Designing a nanobody against a polyketide cyclase

The target was a polyketide cyclase, or possibly one domain of it: MSKLKNNVEKLNALIREGKIREAFEKYYGDDVITQVNGNPPIHGKEANRKREVIFLQEIEKLNNAEINSVTFGGTEDNISMTEWAINIENKEGVKKIIYRVNVQHWKDNKIIDEKIYFCGDQKF

The starting binder was this nanobody, numbered sequentially along its chain: DVQLVESGGGVVQPGGSLRLSCVASGYTFDNSKTGWYRQAPGKEREKVAHIILYGVADYADSAKGRFTISRDESKNTVYLQMNSLRPEDTAAYYCRAVRLFKDAEYWGQGTLVTVSS

Structure prediction before any mutation:
């Protein structure tokens, strides 16, 4: 099993176990850059921690996350793509599914760049 | 399997302080949204405060500036420090925990807070 595949499997397992803090702190670089659908990028771990907190504050429950597919690539075996279906309950008690793809660029066993794509604007 | 046990309620005069505790067993707070709700007689249960990842707190408007939620992971305990208590704060206070990615919600049995002259 490639180092990339092993890292991605461990990362995704932590996320599905609800260990979001451990997953982020272990597998993301201190200077990681993240970007959603071409919006302005977010730089560094601290800004990304704040974004995650805001997301959790905007929903009532984060029920589970399912992986629909995982793909690996790059000429240096350094890119992963995970397709998620994330089941949430909003503040009105309505259940919704967030469908998204996380494209992750890896260096030295850490994610240094992550792009998140979804179609449309999914309101909670 | 999971239990939440509240304590620290009681009778206090207006302007007084109380500290509520919620101790968890069979569960850890590090991957949860944990907090306090209250229900006064004849009223609907309402949110008071929550604490989530990285210790970030979120408060209802009625609690801001007077109440502080905190977490002690070594004791698996969440606290609600209530200062400047008013008669309107009289209620049963309930601890609630929601596990991330586990579709699981737990409630304590409640602890009574009475604020009266």
């Amino acid at each position: 099993m490639s180092k990339l595949k092993n890292n991605v499997e461990k990362l995704n397992a932590l996320i599905r176990e609800g260990k979001i803090r451990e997953a982020f702190e272990k597998y993301y670089g201190d200077d990681v850059i993240t970007q959603v659908n071409g919006n302005p990028p977010i730089h560094g771990k601290e800004a990304n921690r704040k974004r995650e907190v805001i997301f959790l504050q905007e929903i009532e429950k984060l029920n589970n996350a399912e992986i629909n597919s995982v793909t690996f690539g790059g000429t240096e075996d350094n890119i992963s793509m995970t397709e998620w279906a994330i089941n949430i309950e909003n503040k009105e008690g309505v259940k919704k599914i967030i469908y998204r793809v996380n494209v992750q660029h890896w260096k030295d066993n850490k994610i240094i760049d992550e792009k998140i794509y979804f179609c449309g604007d999914q309101k909670f | 399997d999971v239990q939440l046990v509240e304590s620290g309620g009681g009778v206090v005069q207006p302007g007084g302080s109380l500290r509520l505790s919620c101790v968890a067993s069979g569960y850890t707070f590090d991957n949860s949204k944990t907090g306090w709700y209250r229900q006064a007689p004849g009223k609907e249960r309402e949110k008071v405060a929550h604490i989530i990842l990285y210790g970030v707190a979120d408060y209802a408007d009625s609690a801001k500036g007077r109440f502080t939620i905190s977490r002690d992971e070594s004791k698996n305990t969440v606290y609600l420090q209530m200062n400047s208590l008013r008669p309107e704060d009289t209620a049963a206070y309930y601890c609630r925990a929601v596990r991330l990615f586990k579709d699981a919600e737990y409630w304590g049995q409640g602890t009574l807070v009475t604020v009266s002259s």

All structures and outcomes described here are unverified predictions, computed rather than measured.

The first mutant changed Asn31 to His in the binder's CDR1, where the asparagine rested on the target's Gly18 and Lys19 loop. Judged against the starting design, the edit conferred diminished predicted binding. The mutant could not be placed reliably, perhaps because a ring fitted poorly against this loop.

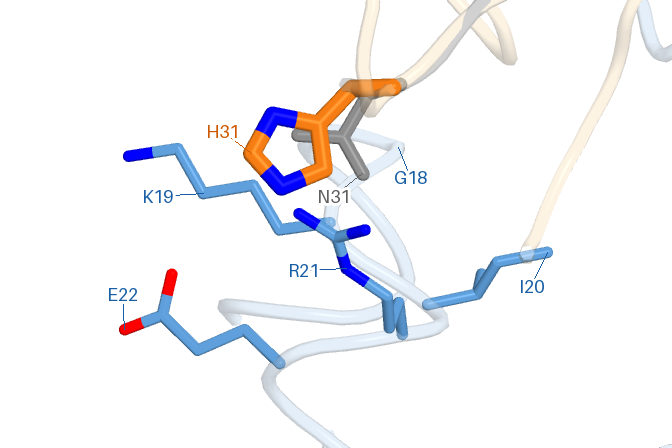
Asn31 to His, with the old side chain gray, the new one orange, and target residues Gly18 through Glu22 blue. Each close-up shows one of several predicted models, with close polar atoms joined by dashes; the description keeps to bonds found in a majority of the models.

The same loop-facing residue was next edited from Asn31 to Thr. This variant won on predicted affinity and became the incumbent, the best design so far. Thr31 made no lasting contact, but binder Phe29 reached target Gly18, and binder Asp30 hydrogen-bonded to the backbone of Gly18 and Ile20. The small, branched side chain may have let CDR1 settle differently, although binder Tyr54 lost its hydrogen bond to target Glu25.

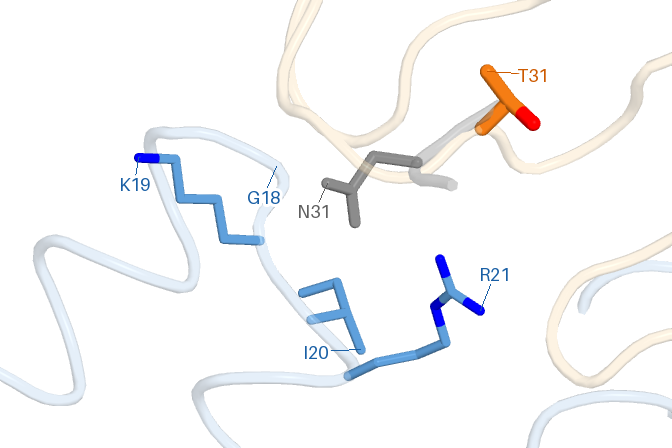
Asn31 to Thr beside target Gly18, Lys19, Ile20 and Arg21.

The next mutant combined Leu53 to Tyr and Val56 to Pro in CDR2 with Arg99 to Met and Lys102 to Phe in CDR3. On the target, Leu53 had touched Ile20, Arg21 and Leu56, Val56 had touched Val53, Arg99 had grazed Glu17 and Leu62, and Lys102 had bonded to Asn63 through its backbone. Together, the edits were expected to weaken the complex greatly. No dependable structure emerged, and no single edit could be blamed.

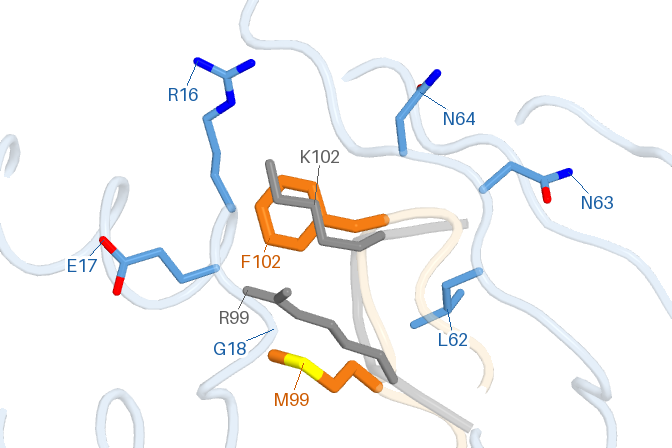
Lys102 to Phe and Arg99 to Met near target Glu17, Leu62 and Asn63.

Val56 to Ala, tried alone, shortened the binder side chain lying against the target's helical Val53. Predicted binding deteriorated sharply. The binder's position became uncertain, suggesting that, in this background, CDR2 relied on valine's hydrophobic bulk or shape.

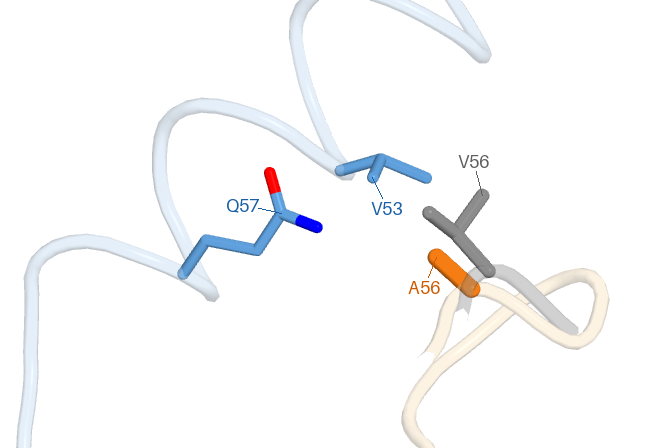
Val56 to Ala near target Val53 and Gln57.

Phe29 to Thr, Asp30 to Val, Tyr54 to Arg and Phe101 to Tyr were then made together. Phe29 had met target Gly18, and Asp30 had formed backbone hydrogen bonds and a salt bridge to target Arg21. Tyr54 had lain against the target's Arg21, Arg49 and Val53, and Phe101 against its Ile15, Ile20, Leu62 and Ala65. Set against the incumbent, the variant's computed binding was far inferior, with no trustworthy placement. Removing a salt bridge and putting arginine among arginines were plausible causes, but neither was isolated.

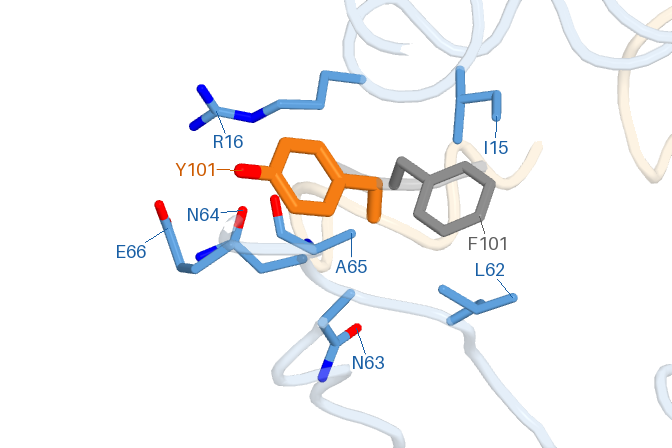
Phe101 to Tyr, laid onto the earlier design's pose, near target Ile15, Leu62 and Ala65.

Asp58 to Tyr altered a CDR2 residue that had no consistent contact. With this edit, the modelled binder held the target less firmly. The ring reached target Gln57, as did a hydrogen bond from binder His50, but CDR1 lost its new backbone bonds to Gly18 and Ile20. That exchange may have been unfavorable.

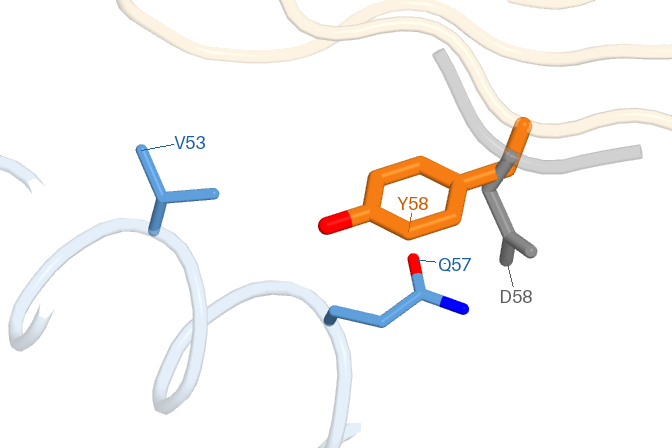
Asp58 to Tyr near target Val53 and Gln57.

Tyr54 to Ile replaced the CDR2 ring that lay against the target's Arg21, Arg49 and Val53. Judged against the incumbent, it conferred greatly diminished predicted binding. No convincing complex was obtained. Aromatic faces can stack against arginine, so hydrophobicity alone was probably a poor substitute.

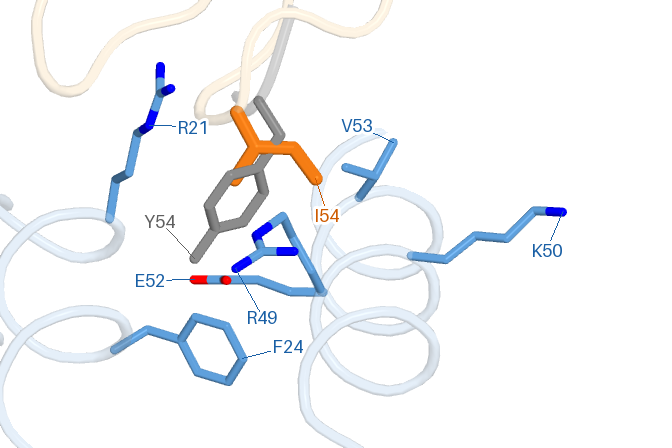
Tyr54 to Ile near target Arg21, Phe24, Arg49 and Val53.

In CDR3, Leu100 to Tyr enlarged a residue touching the target's Ile20 and Leu62. The variant won on predicted affinity and became the incumbent. Tyr100 kept those partners and added target Gly18 and Leu56, probably covering this hydrophobic patch more fully. Binder Tyr54 regained its bond to Glu25, while CDR1 traded its backbone bonds for contacts between Thr31 and the target loop.

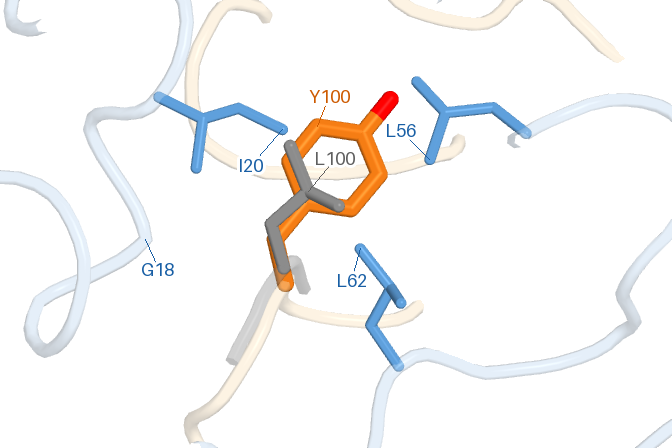
Leu100 to Tyr among target Gly18, Ile20, Leu56 and Leu62.

Another mutant joined Lys33 to Arg, Tyr54 to Glu, Arg96 to Thr and Arg99 to Ile. Lys33 and Arg96 had formed salt bridges with target Glu60, Tyr54 had occupied the site between the target's arginines, and Arg99 had bonded to the backbone of target Glu17. These edits were expected to weaken the complex severely. The binding geometry was unresolved. Losing the ring or a partner for Glu60 could each have contributed.

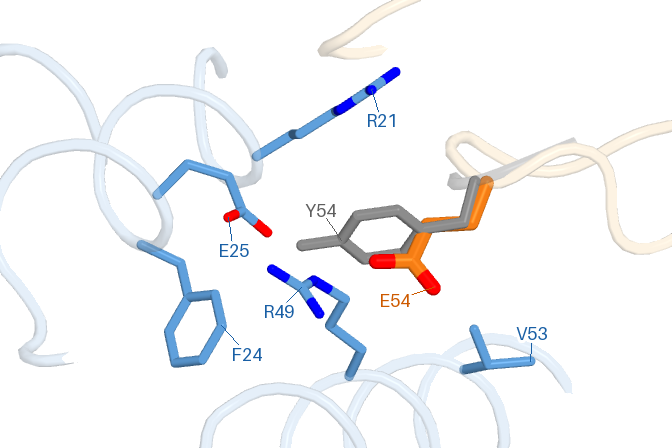
Tyr54 to Glu, laid onto the earlier design's pose, near target Arg21, Glu25, Arg49 and Val53.

Thr31 to Asn, Gly55 to Asp, Val56 to Ala and Asp58 to Tyr came next. Thr31 had touched target Gly18 and Lys19, Val56 had touched target Val53, and the others had lacked stable contacts. Predicted binding improved, and all four edits were carried forward in the new incumbent. Asn31 and Tyr58 only brushed the target, Asp55 stayed clear, and Ala56 still met Val53. Binder Lys47 gained a salt bridge to target Glu60 and His50 a hydrogen bond to Gln57, though Arg99 lost its bond to Glu17. These gains may explain the result, but no single edit earned the credit. Ala56 and Tyr58 had each done harm alone, so their effects apparently depended on the surrounding sequence.

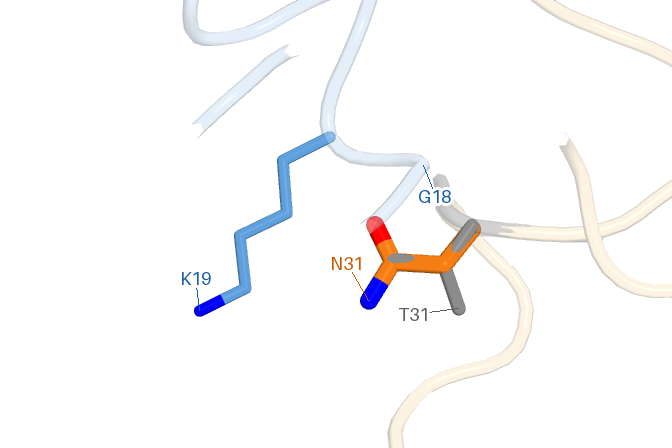
Thr31 to Asn beside target Gly18 and Lys19.

The following mutant carried Asp30 to Tyr, Asn31 to Tyr, Tyr54 to Trp and Glu105 to Arg. Asp30 and Glu105 had formed salt bridges with target Arg21 and Lys61, respectively. Asn31 had skimmed the target loop, and Tyr54 had contacted the arginines, Val53 and Glu25. Set against the incumbent, this variant's predicted binding was far inferior. The new rings all found contacts, but both salt bridges disappeared, and Arg105, although paired with target Glu89, faced the like charge of Lys61. Binder Tyr100 also left target Leu56 and Leu62. The added bulk probably could not repay these losses.

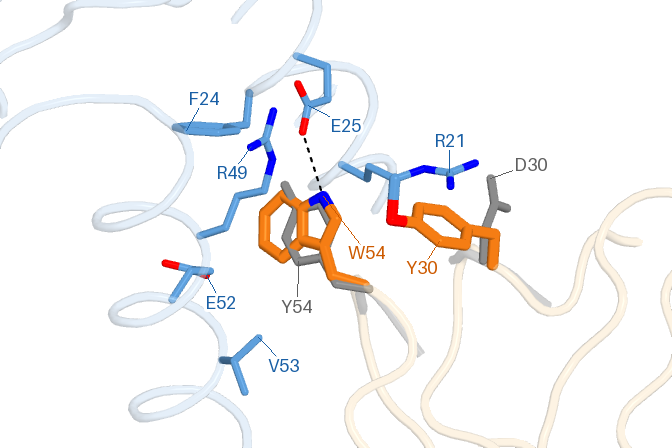
Tyr54 to Trp and Asp30 to Tyr near target Arg21, Phe24, Glu25 and Arg49.

Leu53 to His changed the binder residue resting on the target's Ile20, Arg21 and Leu56. With it, the binder was predicted to hold the target less firmly. Histidine kept the same neighbors, but its polar ring probably suited this largely hydrophobic surface less well. Binder Lys33 also lost its bonds to target Glu60, which binder Tyr37 engaged instead.

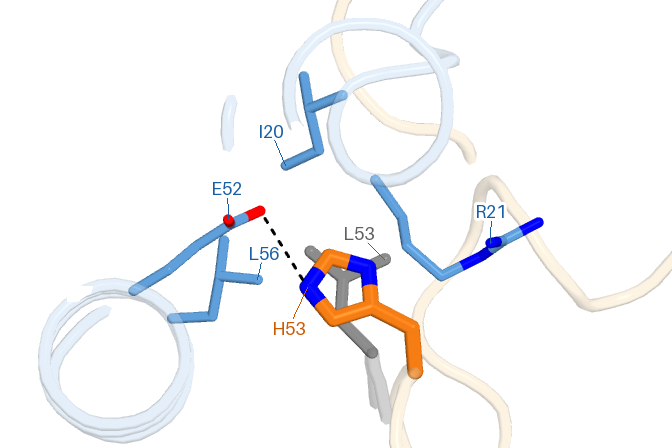
Leu53 to His near target Ile20, Arg21, Glu52 and Leu56.

Tyr54 to Asp put a short acid in place of the ring contacting target Arg21, Glu25, Arg49 and Val53. Judged against the incumbent, it conferred much poorer predicted binding. Asp54 held no contact, and the salt bridges from binder Asp30 and Glu73 to Arg21 vanished. Despite its arginines, the site seemed to need tyrosine's reach and flat surface more than an opposite charge.

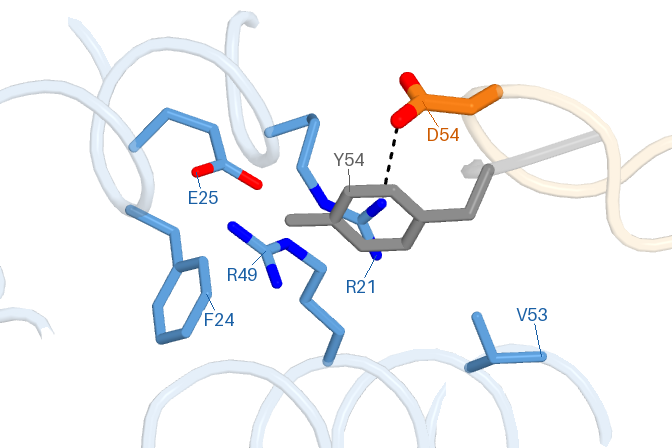
Tyr54 to Asp near target Arg21, Glu25, Arg49 and Val53.

Ile52 to Phe, Tyr58 to Asp, Tyr100 to Phe and Asp103 to Asn were then combined. Ile52 had touched the target's Val53, Leu56 and Gln57, Tyr58 had grazed Gln57, Tyr100 had covered the hydrophobic patch, and Asp103 had made a backbone bond with Asn63. The variant lost on predicted affinity. Both phenylalanines kept their predecessors' partners, and Asp58 hydrogen-bonded to Gln57. However, binder His50 and Lys33 released target Gln57 and Glu60, which may account for the decline.

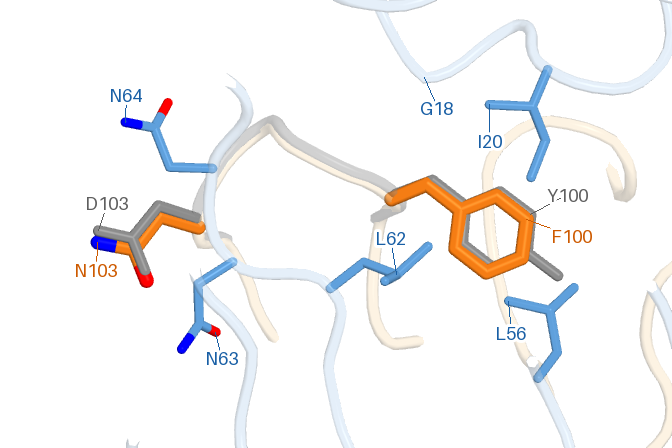
Tyr100 to Phe and Asp103 to Asn near target Ile20, Leu56, Leu62 and Asn63.

Asp103 to Asn was also tried alone, at the CDR3 position paired with target Asn63. It was expected to leave the complex essentially unchanged, and the incumbent stayed. The backbone hydrogen bond survived, with some added contact to Asn63. Charge apparently mattered little here, so the previous loss probably arose from the other edits.

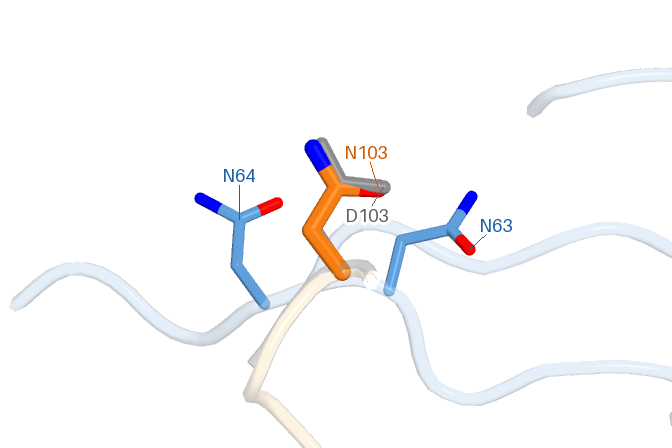
Asp103 to Asn beside target Asn63 and Asn64.

Phe101 to Gln replaced the CDR3 ring nestled among target residues including Ile15, Ile20, Leu62, Ala65 and Ile86. Predicted binding deteriorated greatly. Glutamine kept the backbone bond to Leu62 and added hydrogen bonds to the backbone of Ile15 and Ala65, but no longer reached Ile20 or Ile86. Polar bonds seemingly could not replace the filling of a hydrophobic pocket.

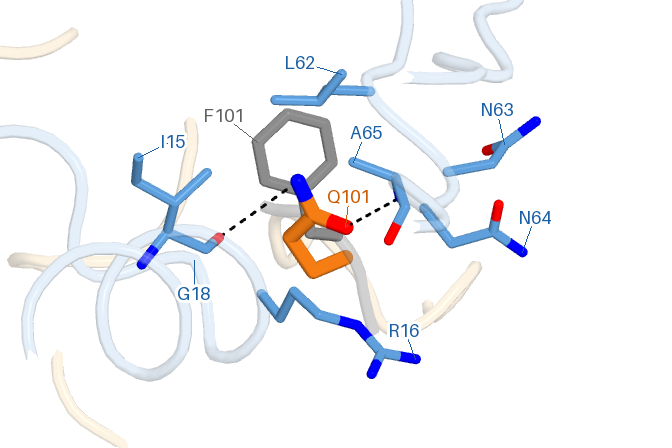
Phe101 to Gln near target Ile15, Gly18, Leu62 and Ala65.

Ile52 to Asn altered the CDR2 residue lying along the target helix at Val53, Leu56 and Gln57. Set against the incumbent, the variant's modelled binding was far inferior. Asparagine only skimmed these residues, and the bonds from binder Asp30 to Arg21 and Tyr54 to Glu25 broke. Isoleucine's nonpolar contact had probably helped seat the binder.

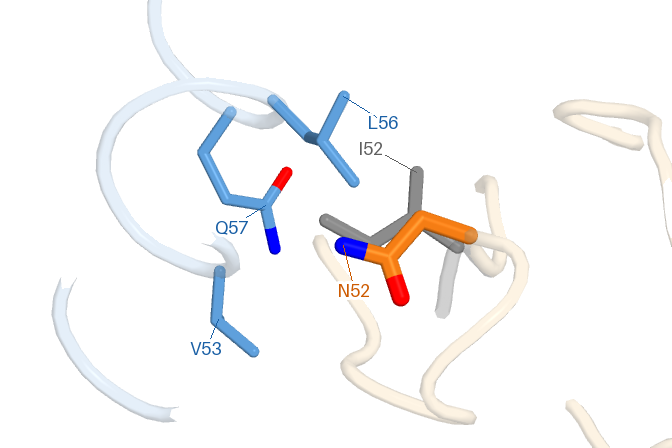
Ile52 to Asn near target Val53, Leu56 and Gln57.

Ala57 to His enlarged a CDR2 residue that lightly touched target Gln57. With this edit, the binder was predicted to hold the target about as firmly, and the incumbent was retained. His57 formed a backbone hydrogen bond with Gln57, but this peripheral contact apparently added little.

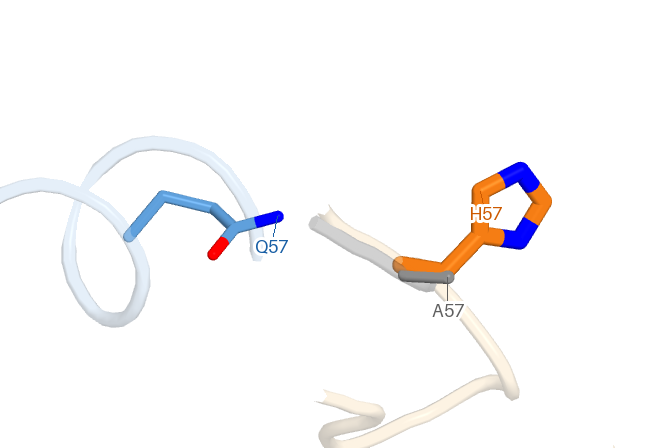
Ala57 to His beside target Gln57.

The best design overall carried Gly55 to Asp, Val56 to Ala, Asp58 to Tyr and Leu100 to Tyr, with Asn31 restored. It had a confidently modelled interface and was predicted to bind far better than the start.

Its sequence was: DVQLVESGGGVVQPGGSLRLSCVASGYTFDNSKTGWYRQAPGKEREKVAHIILYDAAYYADSAKGRFTISRDESKNTVYLQMNSLRPEDTAAYYCRAVRYFKDAEYWGQGTLVTVSS

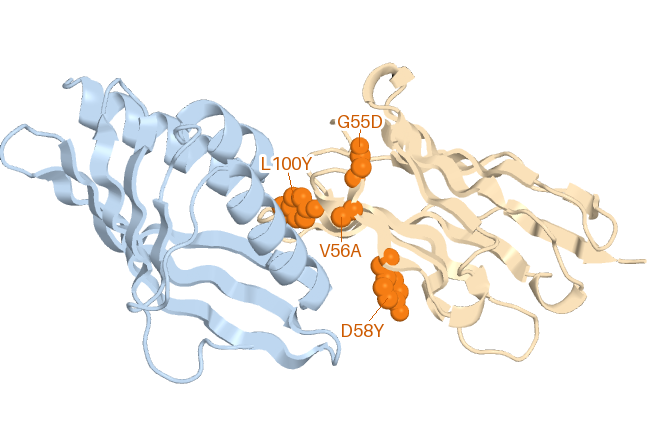
The final complex, with the target pale blue, the binder pale orange, and side chains that differ from the start as orange spheres.

For this target, the predictions favored a hydrophobic, aromatic center. Binder Phe101 filled the pocket around target Ile15, Ile20 and Ile86, Tyr100 spanned the patch from Ile20 to Leu56 and Leu62, and Tyr54 lay against Arg21 and Arg49 while bonding to Glu25. Aliphatic side chains suited binder positions 52 and 53, against the helical surface around target Leu56.

Around that center, the favored design offered acids at positions 30 and 73 for target Arg21 and at 105 for Lys61, and bases at 33, 47 and 96 for Glu60. Its CDR3 backbone paired with the target strand at Leu62 and Asn63. The predictions argued against polar replacements at 52, 53 and 101, against giving up tyrosine at 54, and, less firmly, against rings at 31. They also cautioned against judging an edit at 56 or 58 apart from its neighbors.